The target is a DUF7683 domain-containing protein from Sulfurospirillum halorespirans.

Target sequence: MNMIIYEIECYEKKSDKYVKSISLPNNGDKFYRNFLNIEDNNLPMYGIEITPEIQKKFKMELNIDIDINKYYCIFAELSQ

Starting nanobody, numbered sequentially along the chain: EVQLVESGGGLVQAGGSLRLSCVASGIKIRFVSIAWYRQPPGNERDWVATIWEERLTYADSVKGRFTVSRDNAKNTLYLQMNSLEPEDTATYYCWDLSNQIWGQGTLVTVSS

Predicted complex (target, then binder):
Amino acid sequence: MNMIIYEIECYEKKSDKYVKSISLPNNGDKFYRNFLNIEDNNLPMYGIEITPEIQKKFKMELNIDIDINKYYCIFAELSQ
Amino acid sequence: EVQLVESGGGLVQAGGSLRLSCVASGIKIRFVSIAWYRQPPGNERDWVATIWEERLTYADSVKGRFTVSRDNAKNTLYLQMNSLEPEDTATYYCWDLSNQIWGQGTLVTVSS
């Protein structure tokens, strides 16, 4: 059984270098599919760039700040 | 603004090969998941394949016959289609998961 984690990976816009990850609550696949509007179960829950709309949802619903002006911010569901 | 433009469709005989391209602008495909879908005539769009970094996934119906690749320098995604069957006839689209943007599509017709 693999552990599933959820995170936002942040990359610097000028260099594309990885900077940091933001850990997300372990709310599960169904929650994040609804949260990100990804309803086709064939699609992966990774490599999803945070849009301004989704940034607002993270702030309003989870009280998580994601600085999409400073970074390329990428959502990923990962097996550990 | 995000834009995806597919090309490379055409008429091909069963058993043949074709390579599709999807040129992206407004996003860097190296960071995001892009998917190929297809819509057979009179049917819904079906998922074909997805790529993110080194992770490739394929629908069972195309495994072993189709290969997704990309050229990050050209911001272009490719779909190599081999051993084509009449059932592969469809309009092929690339789709940006993050912005939920479709390309205009490119028609592939496989004749028997």

All structures and binding effects here are computed rather than measured, and they could be mistaken.

## Round 1

The predicted affinity class for Val32→Ile + Ser33→Phe + Arg55→Lys is severely compromised. In the reference, initially the starting nanobody, CDR1's Ser33 hydrogen-bonds to the backbone of target Tyr46 and Gly47. Val32 grazes the target, and CDR2's Arg55 leans on target Tyr46. The variant cannot be placed reliably. A phenyl ring may be too bulky at 33, though any of the three could be responsible.

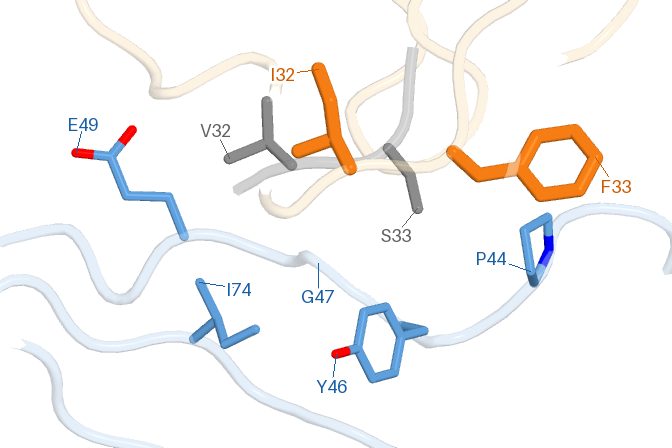
Ser33→Phe and Val32→Ile near target Tyr46, Gly47 and Glu49, with old side chains gray, new ones orange and target residues blue. Throughout, dashed lines are the polar contacts of just the one model drawn; the description keeps to bonds found in a majority of the models.

## Round 2

Arg30→Tyr + Phe31→Thr + Ala35→Val makes predicted binding much weaker. These CDR1 replacements remove Arg30's salt bridge to target Asp16 and the Phe31 ring that rests against target Tyr11, Asp16, Tyr72 and Ile74. Ala35 only brushes target Leu43. No dependable pose emerges, and the blame cannot be divided.

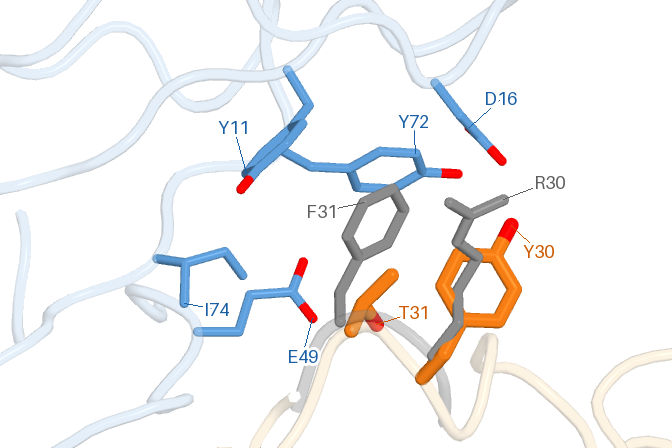
Phe31→Thr and Arg30→Tyr, laid onto the reference pose, beside target Tyr11, Asp16, Tyr72 and Ile74.

## Round 3

Lys28→Tyr is evaluated for its effect on binding, and the computed call is unfavorable. Both side chains at this CDR1 position touch target Tyr72, but only lysine forms a salt bridge with target Asp16. The lost charge pair is the likely cost, although binder Leu97 also loses contact with target Pro44.

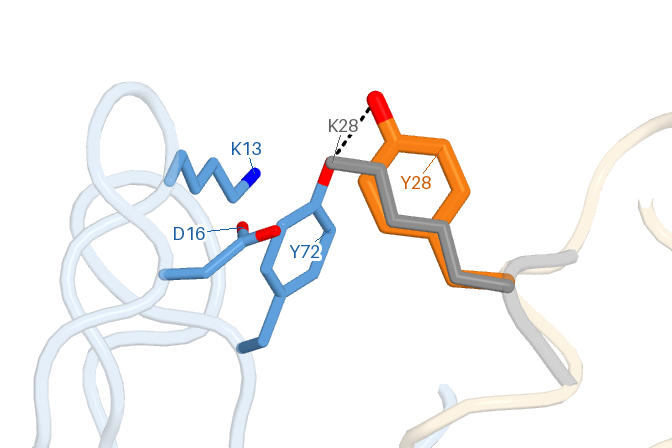
Lys28→Tyr beside target Lys13, Asp16 and Tyr72.

## Round 4

By the model's reckoning, the Leu97→Gln variant is a far stronger binder than the reference. In CDR3, leucine lies against target Leu43 and Pro44. Glutamine keeps the Leu43 contact, reaches target Ile38 and Ile48, and hydrogen-bonds to the backbone of target Asn37. Its methylenes can pack while its amide finds a polar partner, which probably suits this mixed surface. Framework Tyr37 and Trp47 gain contacts too. This variant becomes the reference.

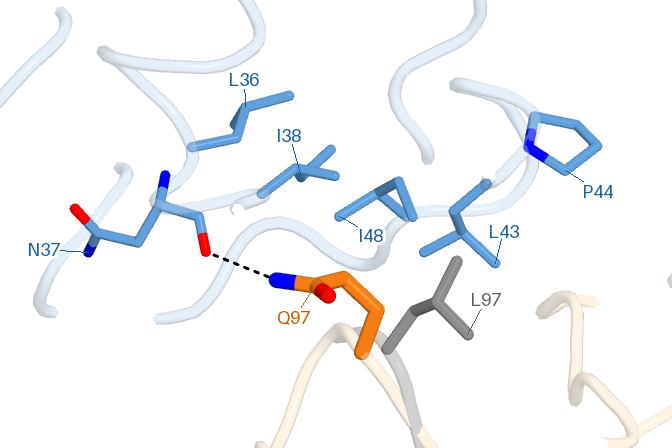
Leu97→Gln among target Asn37, Ile38, Leu43, Pro44 and Ile48.

## Round 5

As a result of Thr57→Met + Ser98→Arg + Asn99→Arg, predicted affinity decreases sharply. CDR2's Thr57 sits against target Pro44 and hydrogen-bonds to target Tyr46, while CDR3's Ser98 bonds to the backbone of target Glu49. Asn99 has no lasting contact. Longer side chains might disrupt both bonds, but the variant's pose is too uncertain to tell.

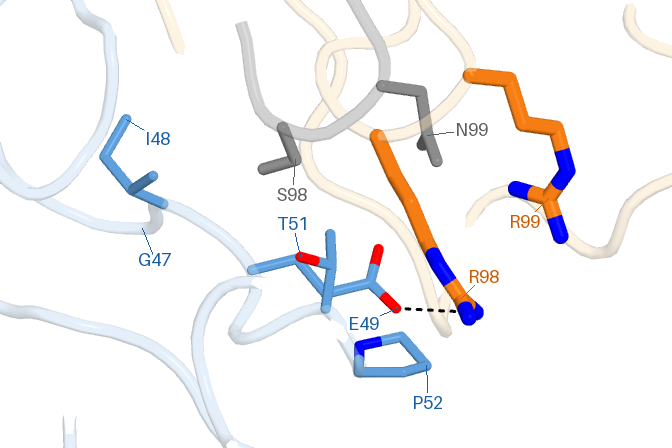
Ser98→Arg and Asn99→Arg near target Ile48, Glu49 and Thr51.

## Round 6

The predicted affinity class for Asn99→Arg alone is heavily compromised. Arginine makes a salt bridge with target Glu49, where asparagine had no steady partner. Elsewhere, binder Ser33 and Thr50 stop packing against target Tyr46, and binder Trp47 leaves target Pro44. The new charge pair apparently fails to pay for that looser fit.

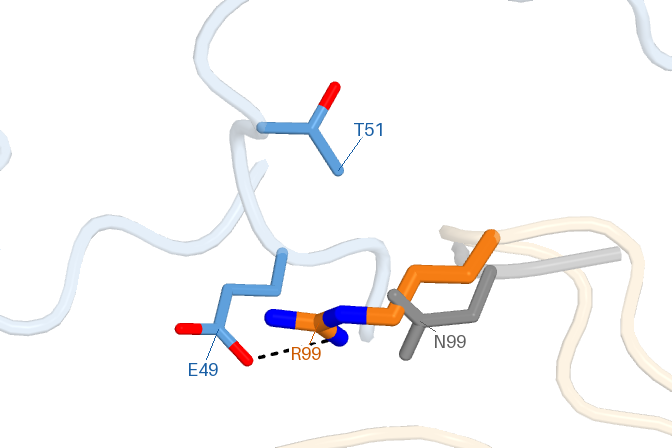
Asn99→Arg beside target Glu49 and Thr51.

## Round 7

Phe31→Asn makes modelled binding far weaker, leaving no credible pose. This isolates the CDR1 ring that nestles against target Tyr11, Tyr72 and Ile74. A small polar amide is a poor cover for that aromatic and aliphatic patch, so Phe31 looks like an anchor. Its loss may also account for round 2.

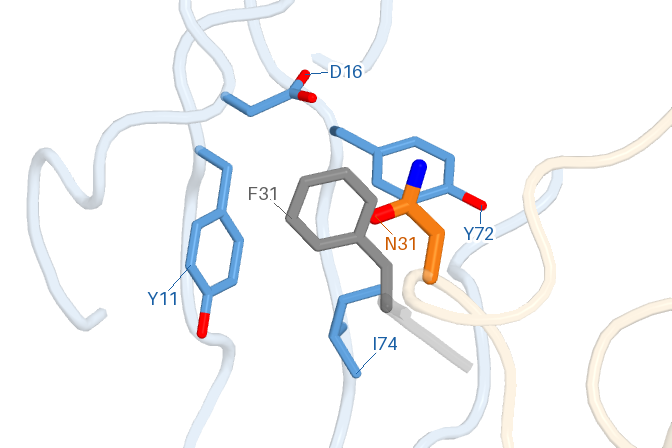
Phe31→Asn, laid onto the reference pose, facing target Tyr11, Asp16, Tyr72 and Ile74.

## Round 8

For Val32→Ala + Leu56→Gln + Asn99→Glu, the computed call on binding is strongly unfavorable. The faint target contacts of Val32 and CDR2's Leu56 disappear, and Glu99 puts a negative charge near target Glu49. Binder Ser33 also loses its hydrogen bonds to the backbone of target Tyr46 and Gly47. Repulsion and a loosened CDR1 could both contribute.

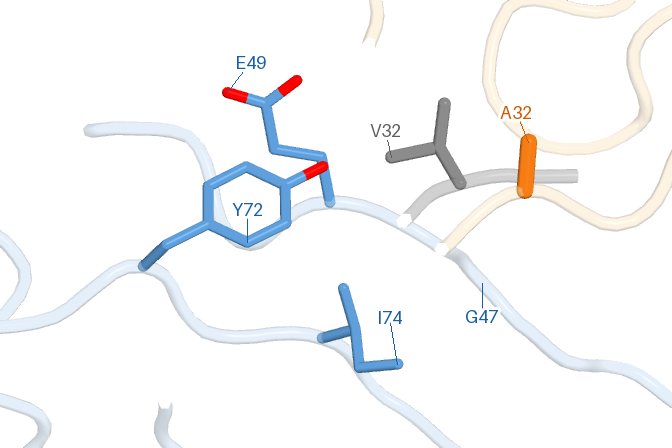
Val32→Ala near target Gly47, Glu49, Tyr72 and Ile74.

## Round 9

By the model's reckoning, Val32→Thr + Arg55→Thr + Asn99→Phe binds far more weakly than the reference. Arg55 lies along target Tyr46 and Leu78, which a short threonine may struggle to reach. Position 32 turns polar, and 99 becomes bulky and hydrophobic. Without a trustworthy pose, the cause stays open.

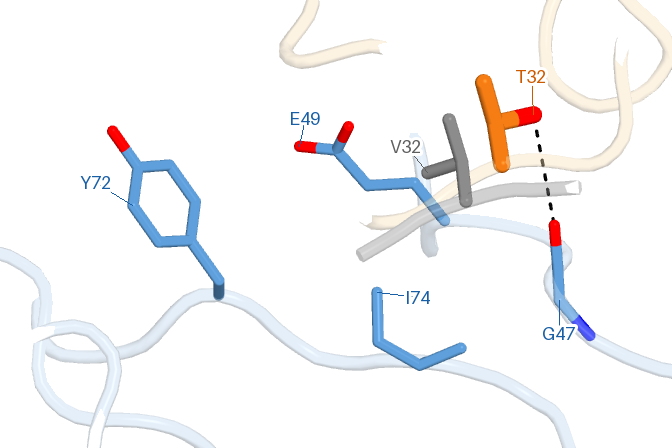
Val32→Thr near target Gly47, Glu49, Tyr72 and Ile74.

## Round 10

With Glu53→Pro + Arg55→Tyr + Thr57→Ser, all in CDR2, predicted affinity drops steeply. Proline removes a negative charge near target Glu9, but also Glu53's hydrogen bond to target Tyr11. Pro53 and Tyr55 both touch target Tyr46, while Ser57 keeps neither of threonine's contacts. The nanobody shifts, and framework Tyr37 loses its hydrogen bond to target Asp40, suggesting that changes in this loop carry across the interface.

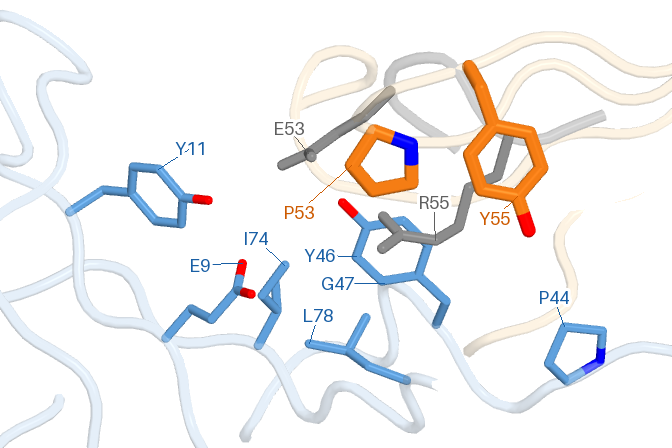
Glu53→Pro and Arg55→Tyr near target Glu9, Tyr11, Tyr46 and Leu78.

## Round 11

The expected affinity class for Arg30→Gly + Leu56→Val + Ser98→Gly is badly compromised. Arg30 and Leu56 are only marginal contacts in this reference, but Gly98 gives up serine's bond to the backbone of target Glu49. Hydrogen bonds from binder Ser33 to target Tyr46 and binder Tyr37 to target Asp40 also go. Two added glycines may make the loops too flexible.

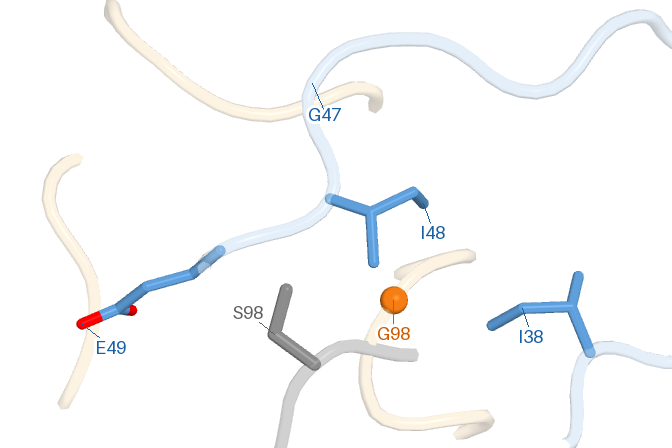
Ser98→Gly near target Ile38, Ile48 and Glu49.

## Round 12

Glu53→Gly makes predicted binding much weaker. Glycine avoids the like charge of target Glu9, but forfeits the hydrogen bond to target Tyr11 and has no steady contact of its own. Binder Arg55 gains a bond to the backbone of target Glu77. In this setting, the trade seems a poor one.

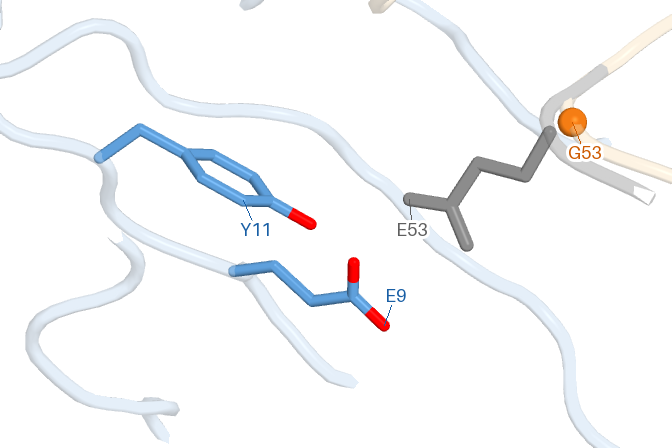
Glu53→Gly beside target Glu9 and Tyr11.

## Round 13

Thr50→Ser draws a strongly unfavorable computed call. This CDR2 threonine fits against target Pro44 and Tyr46, and serine, just one methyl group smaller, holds neither. Framework Tyr37 also stops packing against target Asp40 and Leu43. The methyl probably fills a space that helps seat the nanobody.

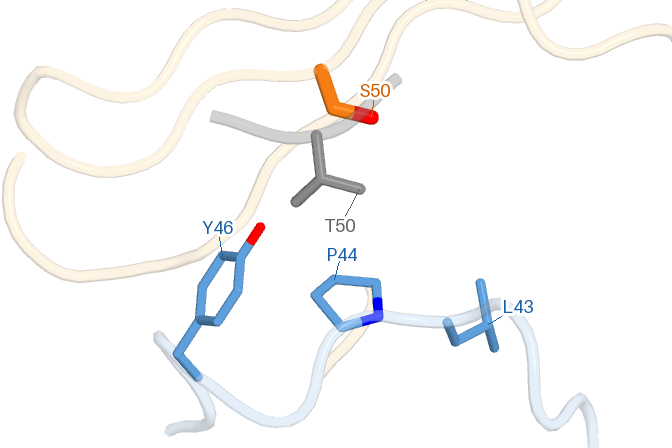
Thr50→Ser beside target Leu43, Pro44 and Tyr46.

## Round 14

By the model's reckoning, Asn99→Thr gives a much weaker binder than the reference. Neither side chain touches the target consistently, so direct contacts do not explain this. Yet the hydrogen bonds from binder Ser33 to target Tyr46 and binder Tyr37 to target Asp40 vanish. Since every variant that replaces Asn99 fares poorly, it may help shape CDR3.

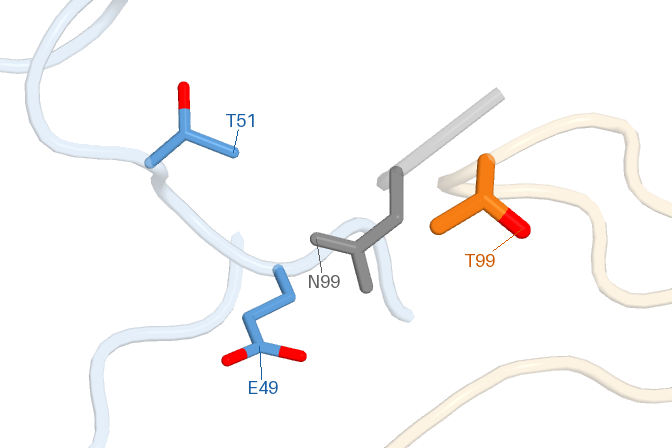
Asn99→Thr near target Glu49 and Thr51.

## Round 15

As a result of Glu53→Gly + Leu56→Lys + Thr57→Asp, predicted affinity increases, and this variant becomes the reference. Asp57 retains the target Pro44 contact and Tyr46 hydrogen bond, and adds packing against that ring. Lys56 only skims it. As in round 12, Gly53 has no steady contact and Arg55 bonds to the backbone of target Glu77.

Because Gly53 alone is predicted to hurt, the gain presumably depends on Lys56, Asp57 or their interplay with it. A carboxylate is a good acceptor for a tyrosine hydroxyl, but Asp57 is never tested alone.

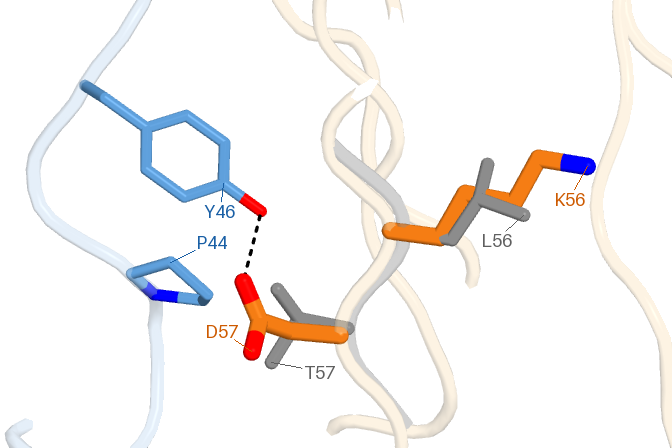
Thr57→Asp and Leu56→Lys beside target Pro44 and Tyr46.

## Round 16

The predicted affinity class for Ile29→Leu is essentially unaltered. Neither residue at this CDR1 position makes steady contact with the target, and swapping one hydrophobic isomer for another probably disturbs little. The reference keeps Ile29.

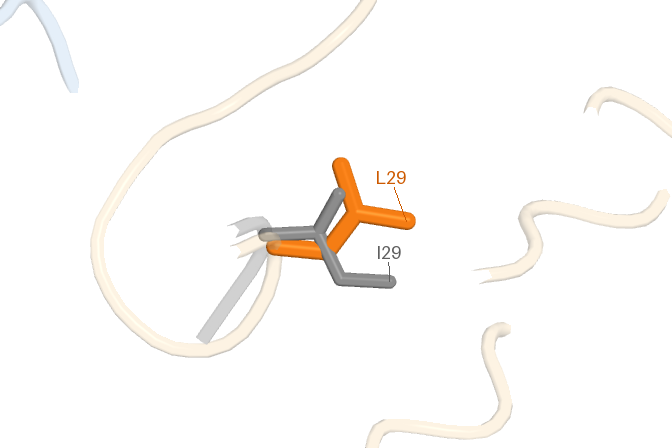
Ile29→Leu, with no target residue close enough to be drawn.

## Round 17

Arg55→Lys makes predicted binding about the same. Lysine still lies against target Tyr46, and exchanges the bond to the target Glu77 backbone for contact with target Leu78. Either long, positively charged side chain seems to serve, so the reference keeps Arg55.

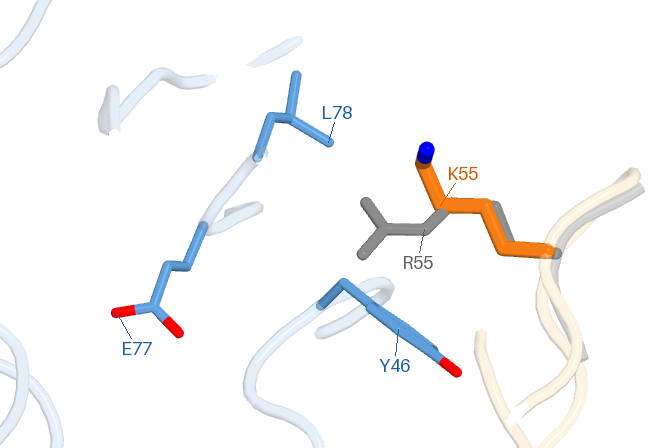
Arg55→Lys beside target Tyr46, Glu77 and Leu78.

## What the target wants

The best design comes from round 15 and carries Glu53→Gly + Leu56→Lys + Thr57→Asp + Leu97→Gln. It is predicted to bind far better than the starting nanobody, with a confidently modelled interface.

Final sequence: EVQLVESGGGLVQAGGSLRLSCVASGIKIRFVSIAWYRQPPGNERDWVATIWGERKDYADSVKGRFTVSRDNAKNTLYLQMNSLEPEDTATYYCWDQSNQIWGQGTLVTVSS

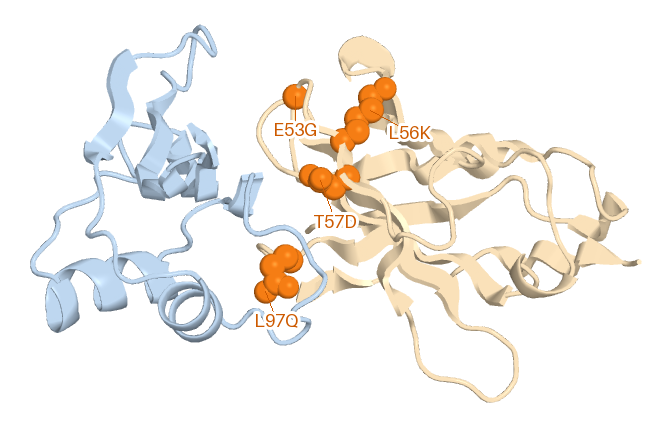
The whole final complex, with the target pale blue, the binder pale orange and side chains that differ from the start as orange spheres.

The predictions favor a close fit around target Pro44, Tyr46 and Gly47. The binder supplies it with a small hydrogen-bonding Ser33, the methyl of Thr50, the ring of Trp52 and a long Arg or Lys at 55. Asp57 bonds to target Tyr46 and is favored as a package with Gly53 and Lys56.

On one flank, the predictions favor aromatic Phe31 against target Tyr11, Tyr72 and Ile74, and positive Lys28 by target Asp16. On the other, they favor Gln97, which combines packing with a bond to the target Asn37 backbone. The favored pose also keeps binder Ser98 bonded to the target Glu49 backbone, and framework Tyr37 and Trp47 around target Leu43.

They disfavor a small polar residue at binder position 31, losing the charge at 28, trimming Thr50, and introducing Gly53 alone. They also argue for leaving Asn99 in place, even when a replacement offers a new salt bridge.